# Reading a minibinder's interface with a peptidase A2 domain

The starting design is a 68-residue helical minibinder, modelled against the strands and adjoining loops of a peptidase A2 domain-containing protein from Cyanobacteriota.

Target sequence: MSAKKIYRLQRHGDLLWLRIAVGRRGENPFFLRLLVDTGSSYTVLPARILKRIGCNLDVPIKTTTIVAAGGAIRVPIVAVPWLNCLGIEKENFPVVALNLPETALVNGLLGMDFLKESQAIIDVVKAEILVTKNN

Starting binder: MSVYELQREALSGFVGDEDYNEFYELNKDDKNFGPMDLFIQLFQFLDEKIGITDEEIFKMYYRFFLGQ

Predicted structure:
Amino acid sequence: MSAKKIYRLQRHGDLLWLRIAVGRRGENPFFLRLLVDTGSSYTVLPARILKRIGCNLDVPIKTTTIVAAGGAIRVPIVAVPWLNCLGIEKENFPVVALNLPETALVNGLLGMDFLKESQAIIDVVKAEILVTKNN
Amino acid sequence: MSVYELQREALSGFVGDEDYNEFYELNKDDKNFGPMDLFIQLFQFLDEKIGITDEEIFKMYYRFFLGQ
Repeated sequence: MSAKKIYRLQRHGDLLWLRIAVGRRGENPFFLRLLVDTGSSYTVLPARILKRIGCNLDVPIKTTTIVAAGGAIRVPIVAVPWLNCLGIEKENFPVVALNLPETALVNGLLGMDFLKESQAIIDVVKAEILVTKNN
Repeated sequence: MSVYELQREALSGFVGDEDYNEFYELNKDDKNFGPMDLFIQLFQFLDEKIGITDEEIFKMYYRFFLGQ
């Protein structure tokens, strides 16, 4: 019943990136570059973009603690109005709101929360993700 | 009109014919991609091939969005 879809990733050294679309329904979306990161429990999107698409970071769904290079930090979790990632559209998907340093080559992280939900199979040799779950 | 024809038309002036033809040949046999999937795959292809900025990507898609 489900169709298999193979999504090509961008390779940068040993890292694998992809783009997703985020926004509000009826508006031109933002296309964000994310690191495919099986080491992150959460998907992380830039706080500045989340504000522009209508998230209120002062009233998050909840806060959580993540481990960063300088230690543990408290970060807000907010609902993304709309996103498209790996051909899967979600409304109100919860993400960590955090701006990465300007020197980072990506805008955010695609974490295990989305990867598990999409039943993704990551092929690091081919730089591809196979998605077996339909929307 | 196919999604590829719509995309090629919307992005004329941003993407040269040779680059778009290469993208098309890489993807023409991939079935079940929706329009958003093809735009994302194109932007990734262009980023690798010629390098494009997030601002250029936003402007490219905006032209298609206005044509809806």

The binder's third helix lies across the target's Y7, Q10, R19 and F31. Its fourth helix also meets R19 and F31, then continues along the target loop around N28. The end of helix 2 and the loop after it sit by the target's K5 and R8.

Every structure and binding outcome here is computed rather than measured. Each mutant is made from, and compared with, the incumbent, meaning the best design so far.

## Helices 3 and 4 and the loop before them

Q: The binder's E48, in helix 3, rests against the target's Q10. True or false: E48→D strengthens predicted binding.

A: False; predicted binding gets weaker, and E48 stays. The mutant cannot be placed reliably on the target, so its contacts are unknown. Aspartate keeps the charge but is a carbon shorter, which suggests that reach matters here.

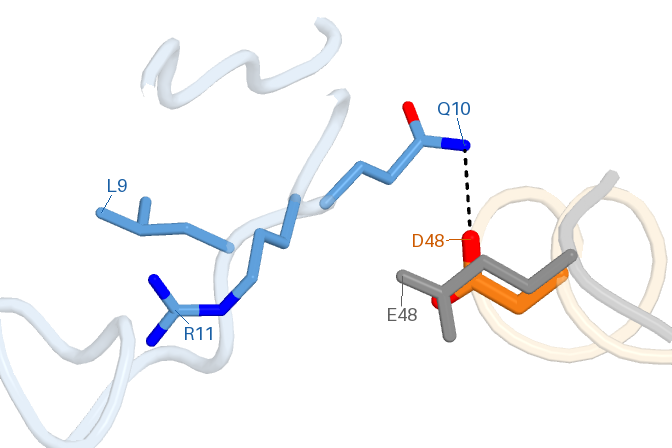
E48→D is shown near the target's Q10, with the old side chain gray, the new one orange and target residues blue. The close-ups each come from a single predicted structure, whose polar contacts are dashed; the text counts only contacts that most of the models share.

Q: The binder's I40, in helix 3, lies against the target's R19 and F31. How would you characterise the binding outcome of I40→D?

A: Predicted binding is greatly impaired, so I40 stays. No dependable bound arrangement emerges. A likely reason is that a charged group loses its surrounding water in a spot suited to a nonpolar side chain.

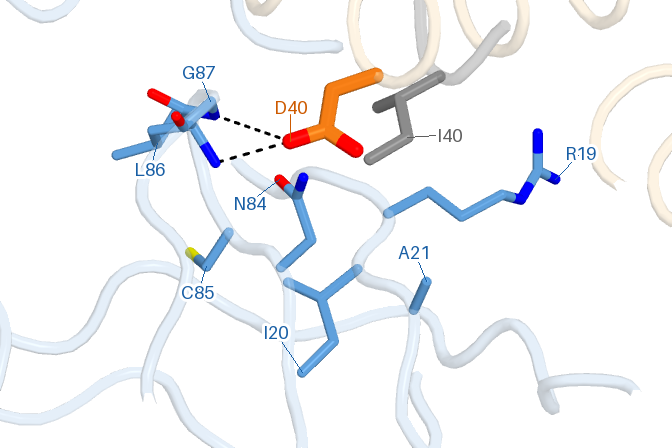
I40→D is shown with the target's R19, I20, A21 and N84.

Q: The binder's D54, in helix 4, forms a salt bridge with the target's R19. Does D54→E disrupt association?

A: Yes, predicted association is severely disrupted, and D54 is retained. The model leaves the binder's placement uncertain. Since the charge is unchanged, the longer side chain may hold it in the wrong place for R19.

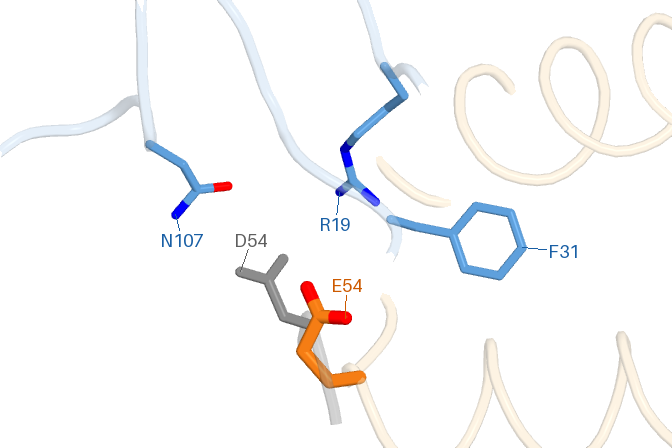
D54→E is shown with the target's R19, F31 and N107.

Q: The binder's loop residue D30 pairs with the target's R8, while M36 in helix 3 touches the target's A21, F31 and N84. Should D30→Q/M36→H bind worse than the incumbent?

A: Yes, it is expected to bind worse, and neither replacement is kept. There is no trustworthy complex to inspect. Losing the charge could hurt, as could exchanging flexible methionine for a polar ring, and this mutant cannot separate the two.

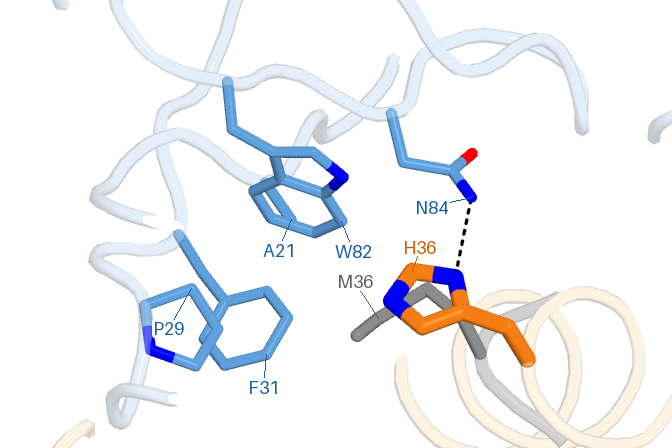
M36→H is shown with the target's A21, F31, W82 and N84.

Q: The binder's loop residue F33 leans on the target's K5 and Y7. If we swap in F33→W, does the binder hold on any differently?

A: Not really; the predicted hold is about the same, and the starting design remains the incumbent. Tryptophan touches Y7 and hydrogen-bonds to the backbone of the target's I6, but the binder's D30 loses its salt bridge to the target's R8. The gains and losses may cancel.

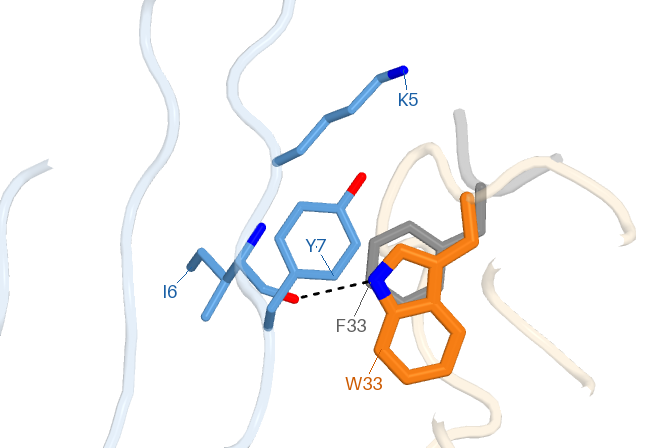
F33→W is shown with the target's K5, I6 and Y7.

## The helical face over the target's strands

Q: In helix 3, the binder's F43 touches the target's F31, while D47 hydrogen-bonds to the target's Q10 and pairs with its R33. True or false: F43→I/D47→E strengthens predicted binding.

A: True, predicted binding improves greatly, and this mutant becomes the incumbent. I43 touches the target's R19 as well as F31, and E47 adds a salt bridge to R19 while keeping the earlier partners. Elsewhere, the binder's F39 reaches F31, although its N27 and D30 let go of the target's R8. A smaller hydrophobe and a longer acid plausibly fit better around R19, but neither replacement can be credited alone.

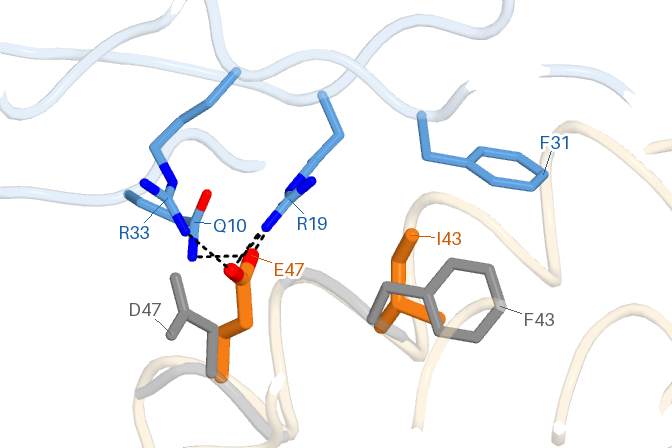
F43→I/D47→E is shown with the target's Q10, R19, F31 and R33.

Q: In this new incumbent, the binder's I40 still lies against the target's R19 and F31. How would you characterise I40→D in this setting?

A: Predicted binding is again greatly impaired, with no reliable placement, and I40 stays. The same result in both backgrounds suggests that this site itself tolerates an acid poorly.

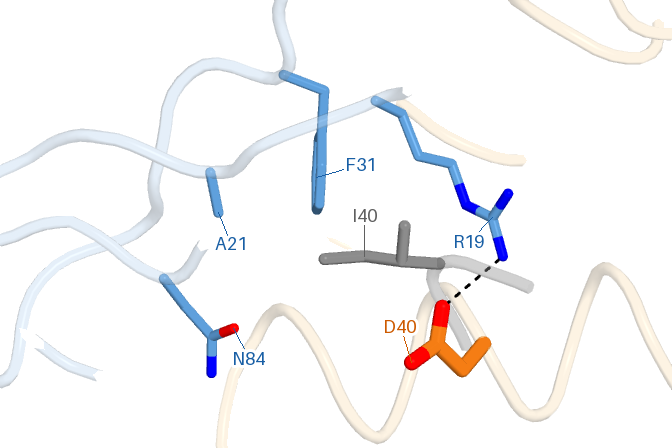
I40→D is shown with the target's R19, A21, F31 and N84.

Q: The binder's Y62, in helix 4, touches the target's N28 in the starting design but has no consistent partner in the incumbent. Does Y62→K disrupt association?

A: No, predicted association is promoted, and K62 is carried forward. Lysine makes no lasting contact either, and the binder's E47 loses its hydrogen bond to the target's Q10. The contacts do not explain the gain.

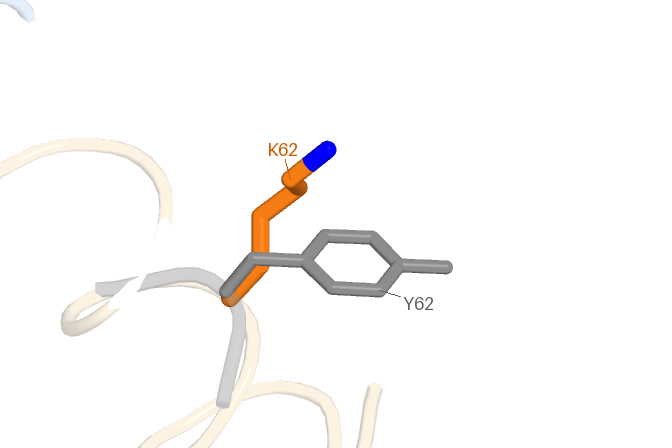
Y62→K is shown with no target residue close enough to draw.

Q: The binder's I43 sits against the target's R19 and F31. Should I43→L bind worse than the incumbent?

A: Yes, it is expected to bind worse, so I43 stays. Leucine keeps the contact with F31 but misses R19. The two side chains are isomers, so the difference probably lies in shape, with isoleucine branching closer to the backbone.

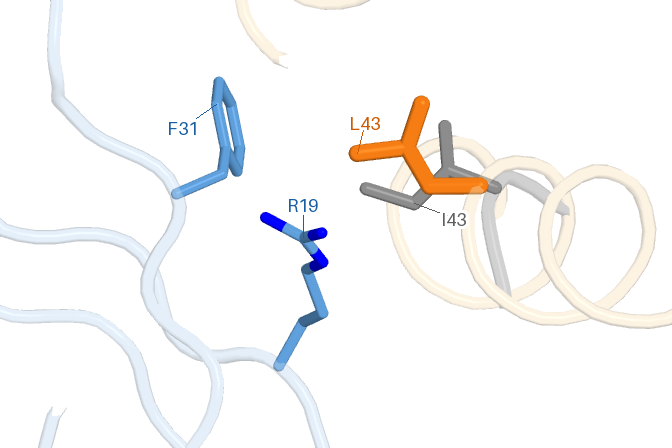
I43→L is shown with the target's R19 and F31.

Q: The binder's D54 still pairs with the target's R19. If we swap in D54→A, does the binder hold on any differently?

A: Yes, it is predicted to lose much of its hold, and D54 stays. No convincing bound position is found. Alanine cannot form a salt bridge, and glutamate also fares badly here, so both charge and length appear to matter.

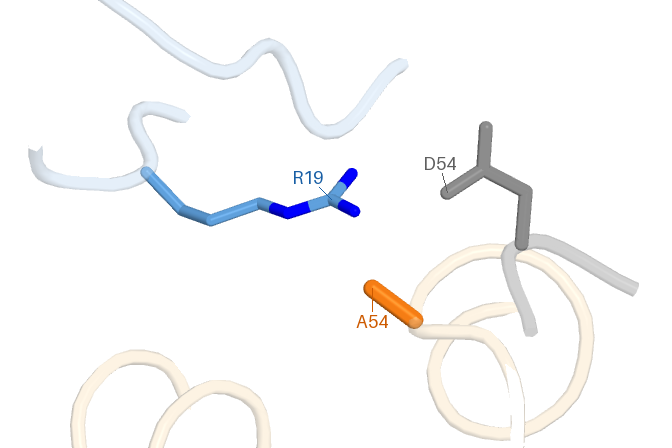
D54→A, laid onto the earlier design's pose, is shown with the target's R19.

Q: The binder's I57, in helix 4, touches the target's F31. True or false: I57→L strengthens predicted binding.

A: False; predicted binding gets weaker, and I57 is retained. Leucine also touches F31, so the contacts do not account for the loss. A subtler difference in fit against the ring is possible.

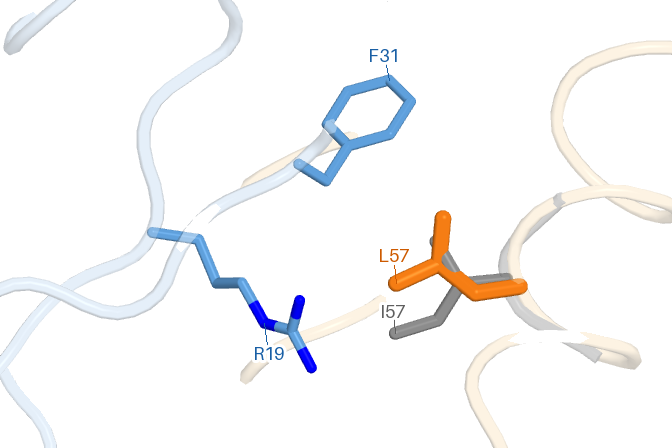
I57→L is shown with the target's R19 and F31.

Q: The binder's F39 meets the target's F31 from helix 3. How would you characterise the binding outcome of F39→M?

A: Predicted binding is impaired, and F39 stays. Methionine finds no steady partner. At the target's Q10, the binder's E47 regains a hydrogen bond while E48 loses contact. The broad, rigid phenylalanine ring probably covers F31 better than a flexible chain does.

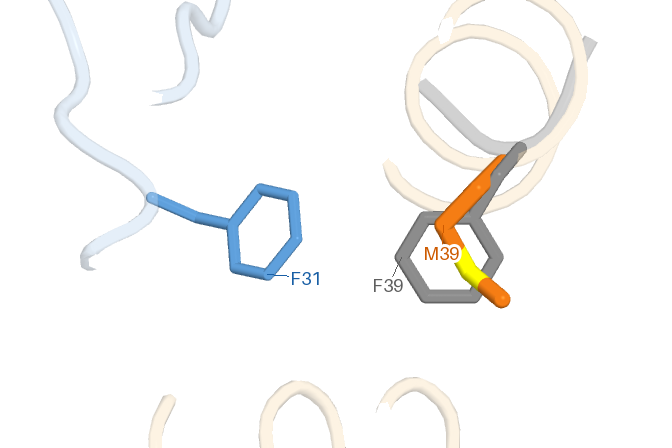
F39→M is shown with the target's F31.

Q: The binder's Q44, in helix 3, hydrogen-bonds to the target's backbone at R8 and R19 and touches its Q10, L18 and R19. Does Q44→D disrupt association?

A: Yes, predicted association is weakened, so Q44 stays. D44 forms a salt bridge with R19, and its backbone hydrogen-bonds to Q10, but glutamine's bonds to the target backbone are gone. The binder's D54 also loses its own bridge to R19. The new charge pair thus seems to displace an existing one, while sacrificing an amide that can both donate and accept hydrogen bonds.

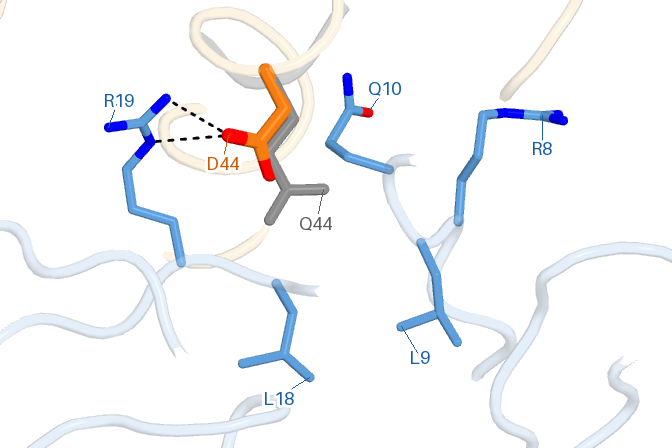
Q44→D is shown with the target's R8, Q10, L18 and R19.

Q: Return to the binder's I43, which touches the target's R19 and F31. Should I43→D bind worse than the incumbent?

A: Yes, it is expected to bind far worse, and I43 is retained. The model cannot settle on a placement. Despite the nearby arginine, this position seems to call for nonpolar contact with the F31 ring and the side of R19.

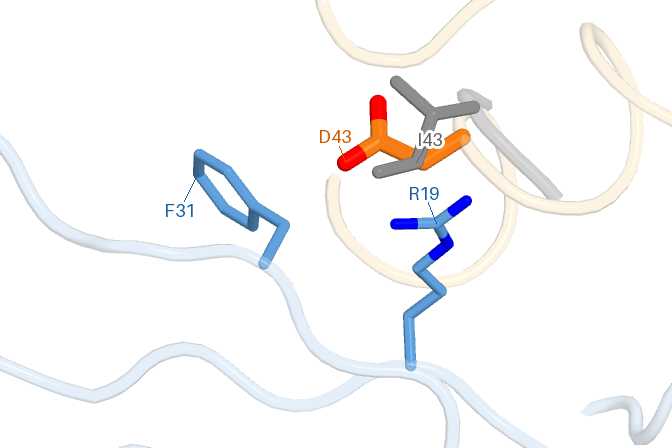
I43→D, laid onto the earlier design's pose, is shown with the target's R19 and F31.

Q: The binder's E47 forms salt bridges with the target's R19 and R33, and its neighbour E48 rests on the target's Q10. If we swap in E47→L/E48→V, does the binder hold on any differently?

A: Yes, the predicted hold is far weaker, and both glutamates stay. The complex is too uncertain to read. Leucine cannot pair with arginine's charge, and valine is short and less favourable in a helix, so either replacement or both could be responsible.

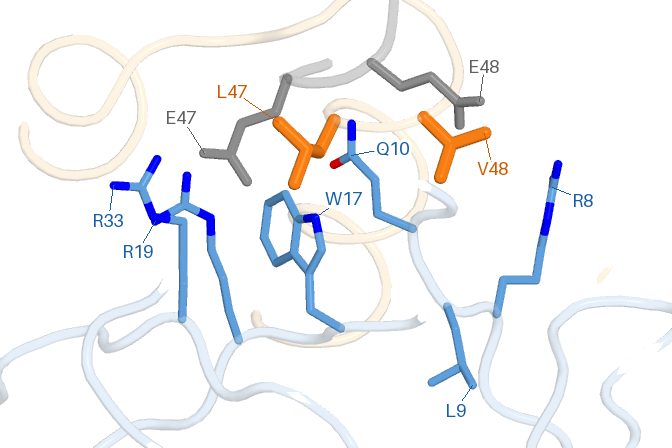
E47→L/E48→V is shown with the target's Q10, W17, R19 and R33.

## The loops and neighbouring helix positions

Q: The binder's F58, in helix 4, now lies against N28 in a target loop. True or false: F58→M strengthens predicted binding.

A: True, predicted binding improves, and M58 joins the incumbent. Methionine keeps the N28 contact and also reaches the target's F31, perhaps because it can bend where a ring cannot. The same exchange at binder position 39 loses contact with F31, so its value depends on the surroundings.

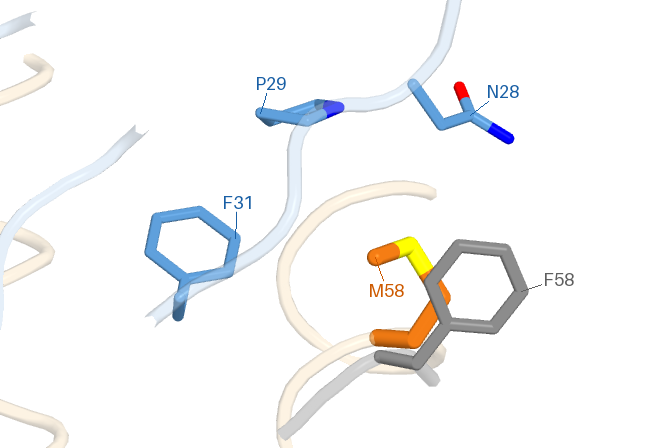
F58→M is shown with the target's N28, P29 and F31.

Q: The binder's loop residue F33 now rests on the target's Y7. How would you characterise the binding outcome of F33→P?

A: Predicted binding is improved, and P33 is carried forward. Proline only grazes the target's K5, but the binder's D30 gains a salt bridge to that lysine, and its M36 reaches the target's W82. Hydrogen bonds to the target backbone are lost at G87 (from D37) and R8 (from Q41), as is I43's contact with the target's R19. Proline restricts the backbone and may favour a loop shape that positions its neighbours better.

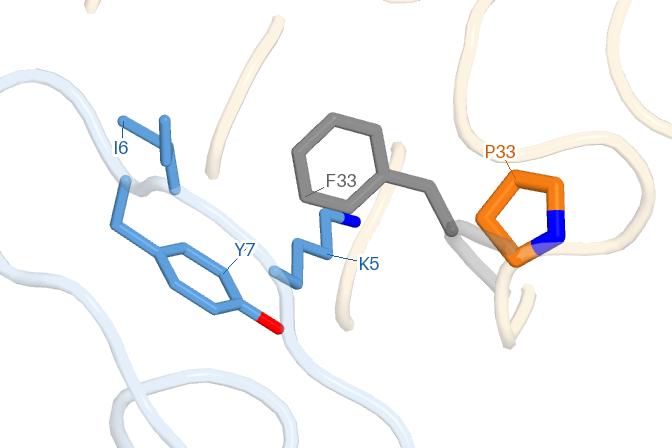
F33→P is shown with the target's K5, I6 and Y7.

Q: The binder's K62 now just brushes the target's N28. Does K62→A disrupt association?

A: No, predicted association is essentially unaffected, and the incumbent keeps K62. Alanine has no consistent partner. The binder's Q44 gains contact with the target's Q10, while M58 parts from the target's N28. The earlier gain at position 62 may therefore owe more to removing tyrosine than to adding a positive charge.

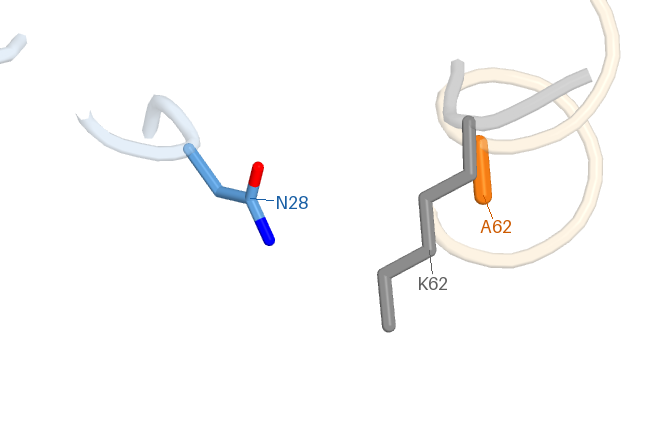
K62→A is shown with the target's N28.

Q: The binder's D30 pairs with the target's K5, and its I40 nestles among the target's R19, I20, F31 and N84. Should D30→W/I40→K bind worse than the incumbent?

A: Yes, it is expected to bind far worse, and neither replacement is kept. W30 lies on the target's Y7, and K5 loses its salt bridges to the binder's D30 and D37. K40 touches I20 and F31 and hydrogen-bonds to N84, but no longer meets R19. A cost for burying charge at position 40 would agree with the aspartate mutants, though the replacement at position 30 may share the blame.

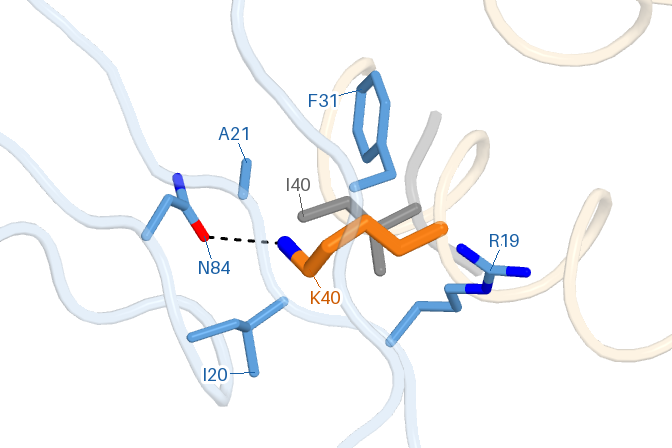
I40→K is shown with the target's R19, I20, F31 and N84.

## The interface as a whole

The best design carries F33→P/F43→I/D47→E/F58→M/Y62→K. It is predicted to bind far better than the start, and its interface is modelled with confidence.

Final binder: MSVYELQREALSGFVGDEDYNEFYELNKDDKNPGPMDLFIQLIQFLEEKIGITDEEIMKMYKRFFLGQ

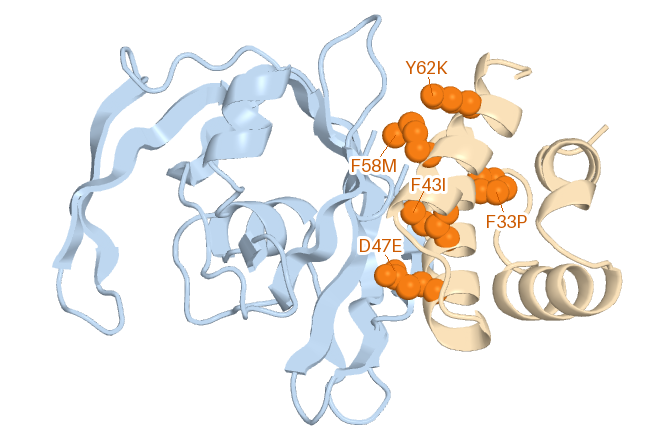
The final complex is shown with the target pale blue, the binder pale orange and the side chains that differ from the start as orange spheres.

The predictions favour a nonpolar cluster around the target's F31, supplied by the binder's M36, F39, I40, I43, I57, M58 and Y61. Shape matters within it: isoleucine is preferred to leucine at 43 and 57, phenylalanine to methionine at 39, and methionine to phenylalanine at 58.

Beside that cluster, they favour polar side chains of suitable reach. On the binder, that means aspartate at 54 for the target's R19, glutamine at 44 for the target's strand backbone, and glutamate at 48 against its Q10. Glutamate at 47 spans the target's R19 and R33, although its benefit is seen only together with I43. At the binder's edges, proline is preferred to an aromatic ring at 33, and lysine to tyrosine at 62, where alanine does about as well as lysine.

The predictions argue against charge at binder positions 40 and 43, especially aspartate, against lengthening or removing the acid at 54, against aspartate at 44, and against making 47 and 48 nonpolar together. Although the target offers arginines, the favoured binder keeps its acids at the rim and its nonpolar side chains against F31.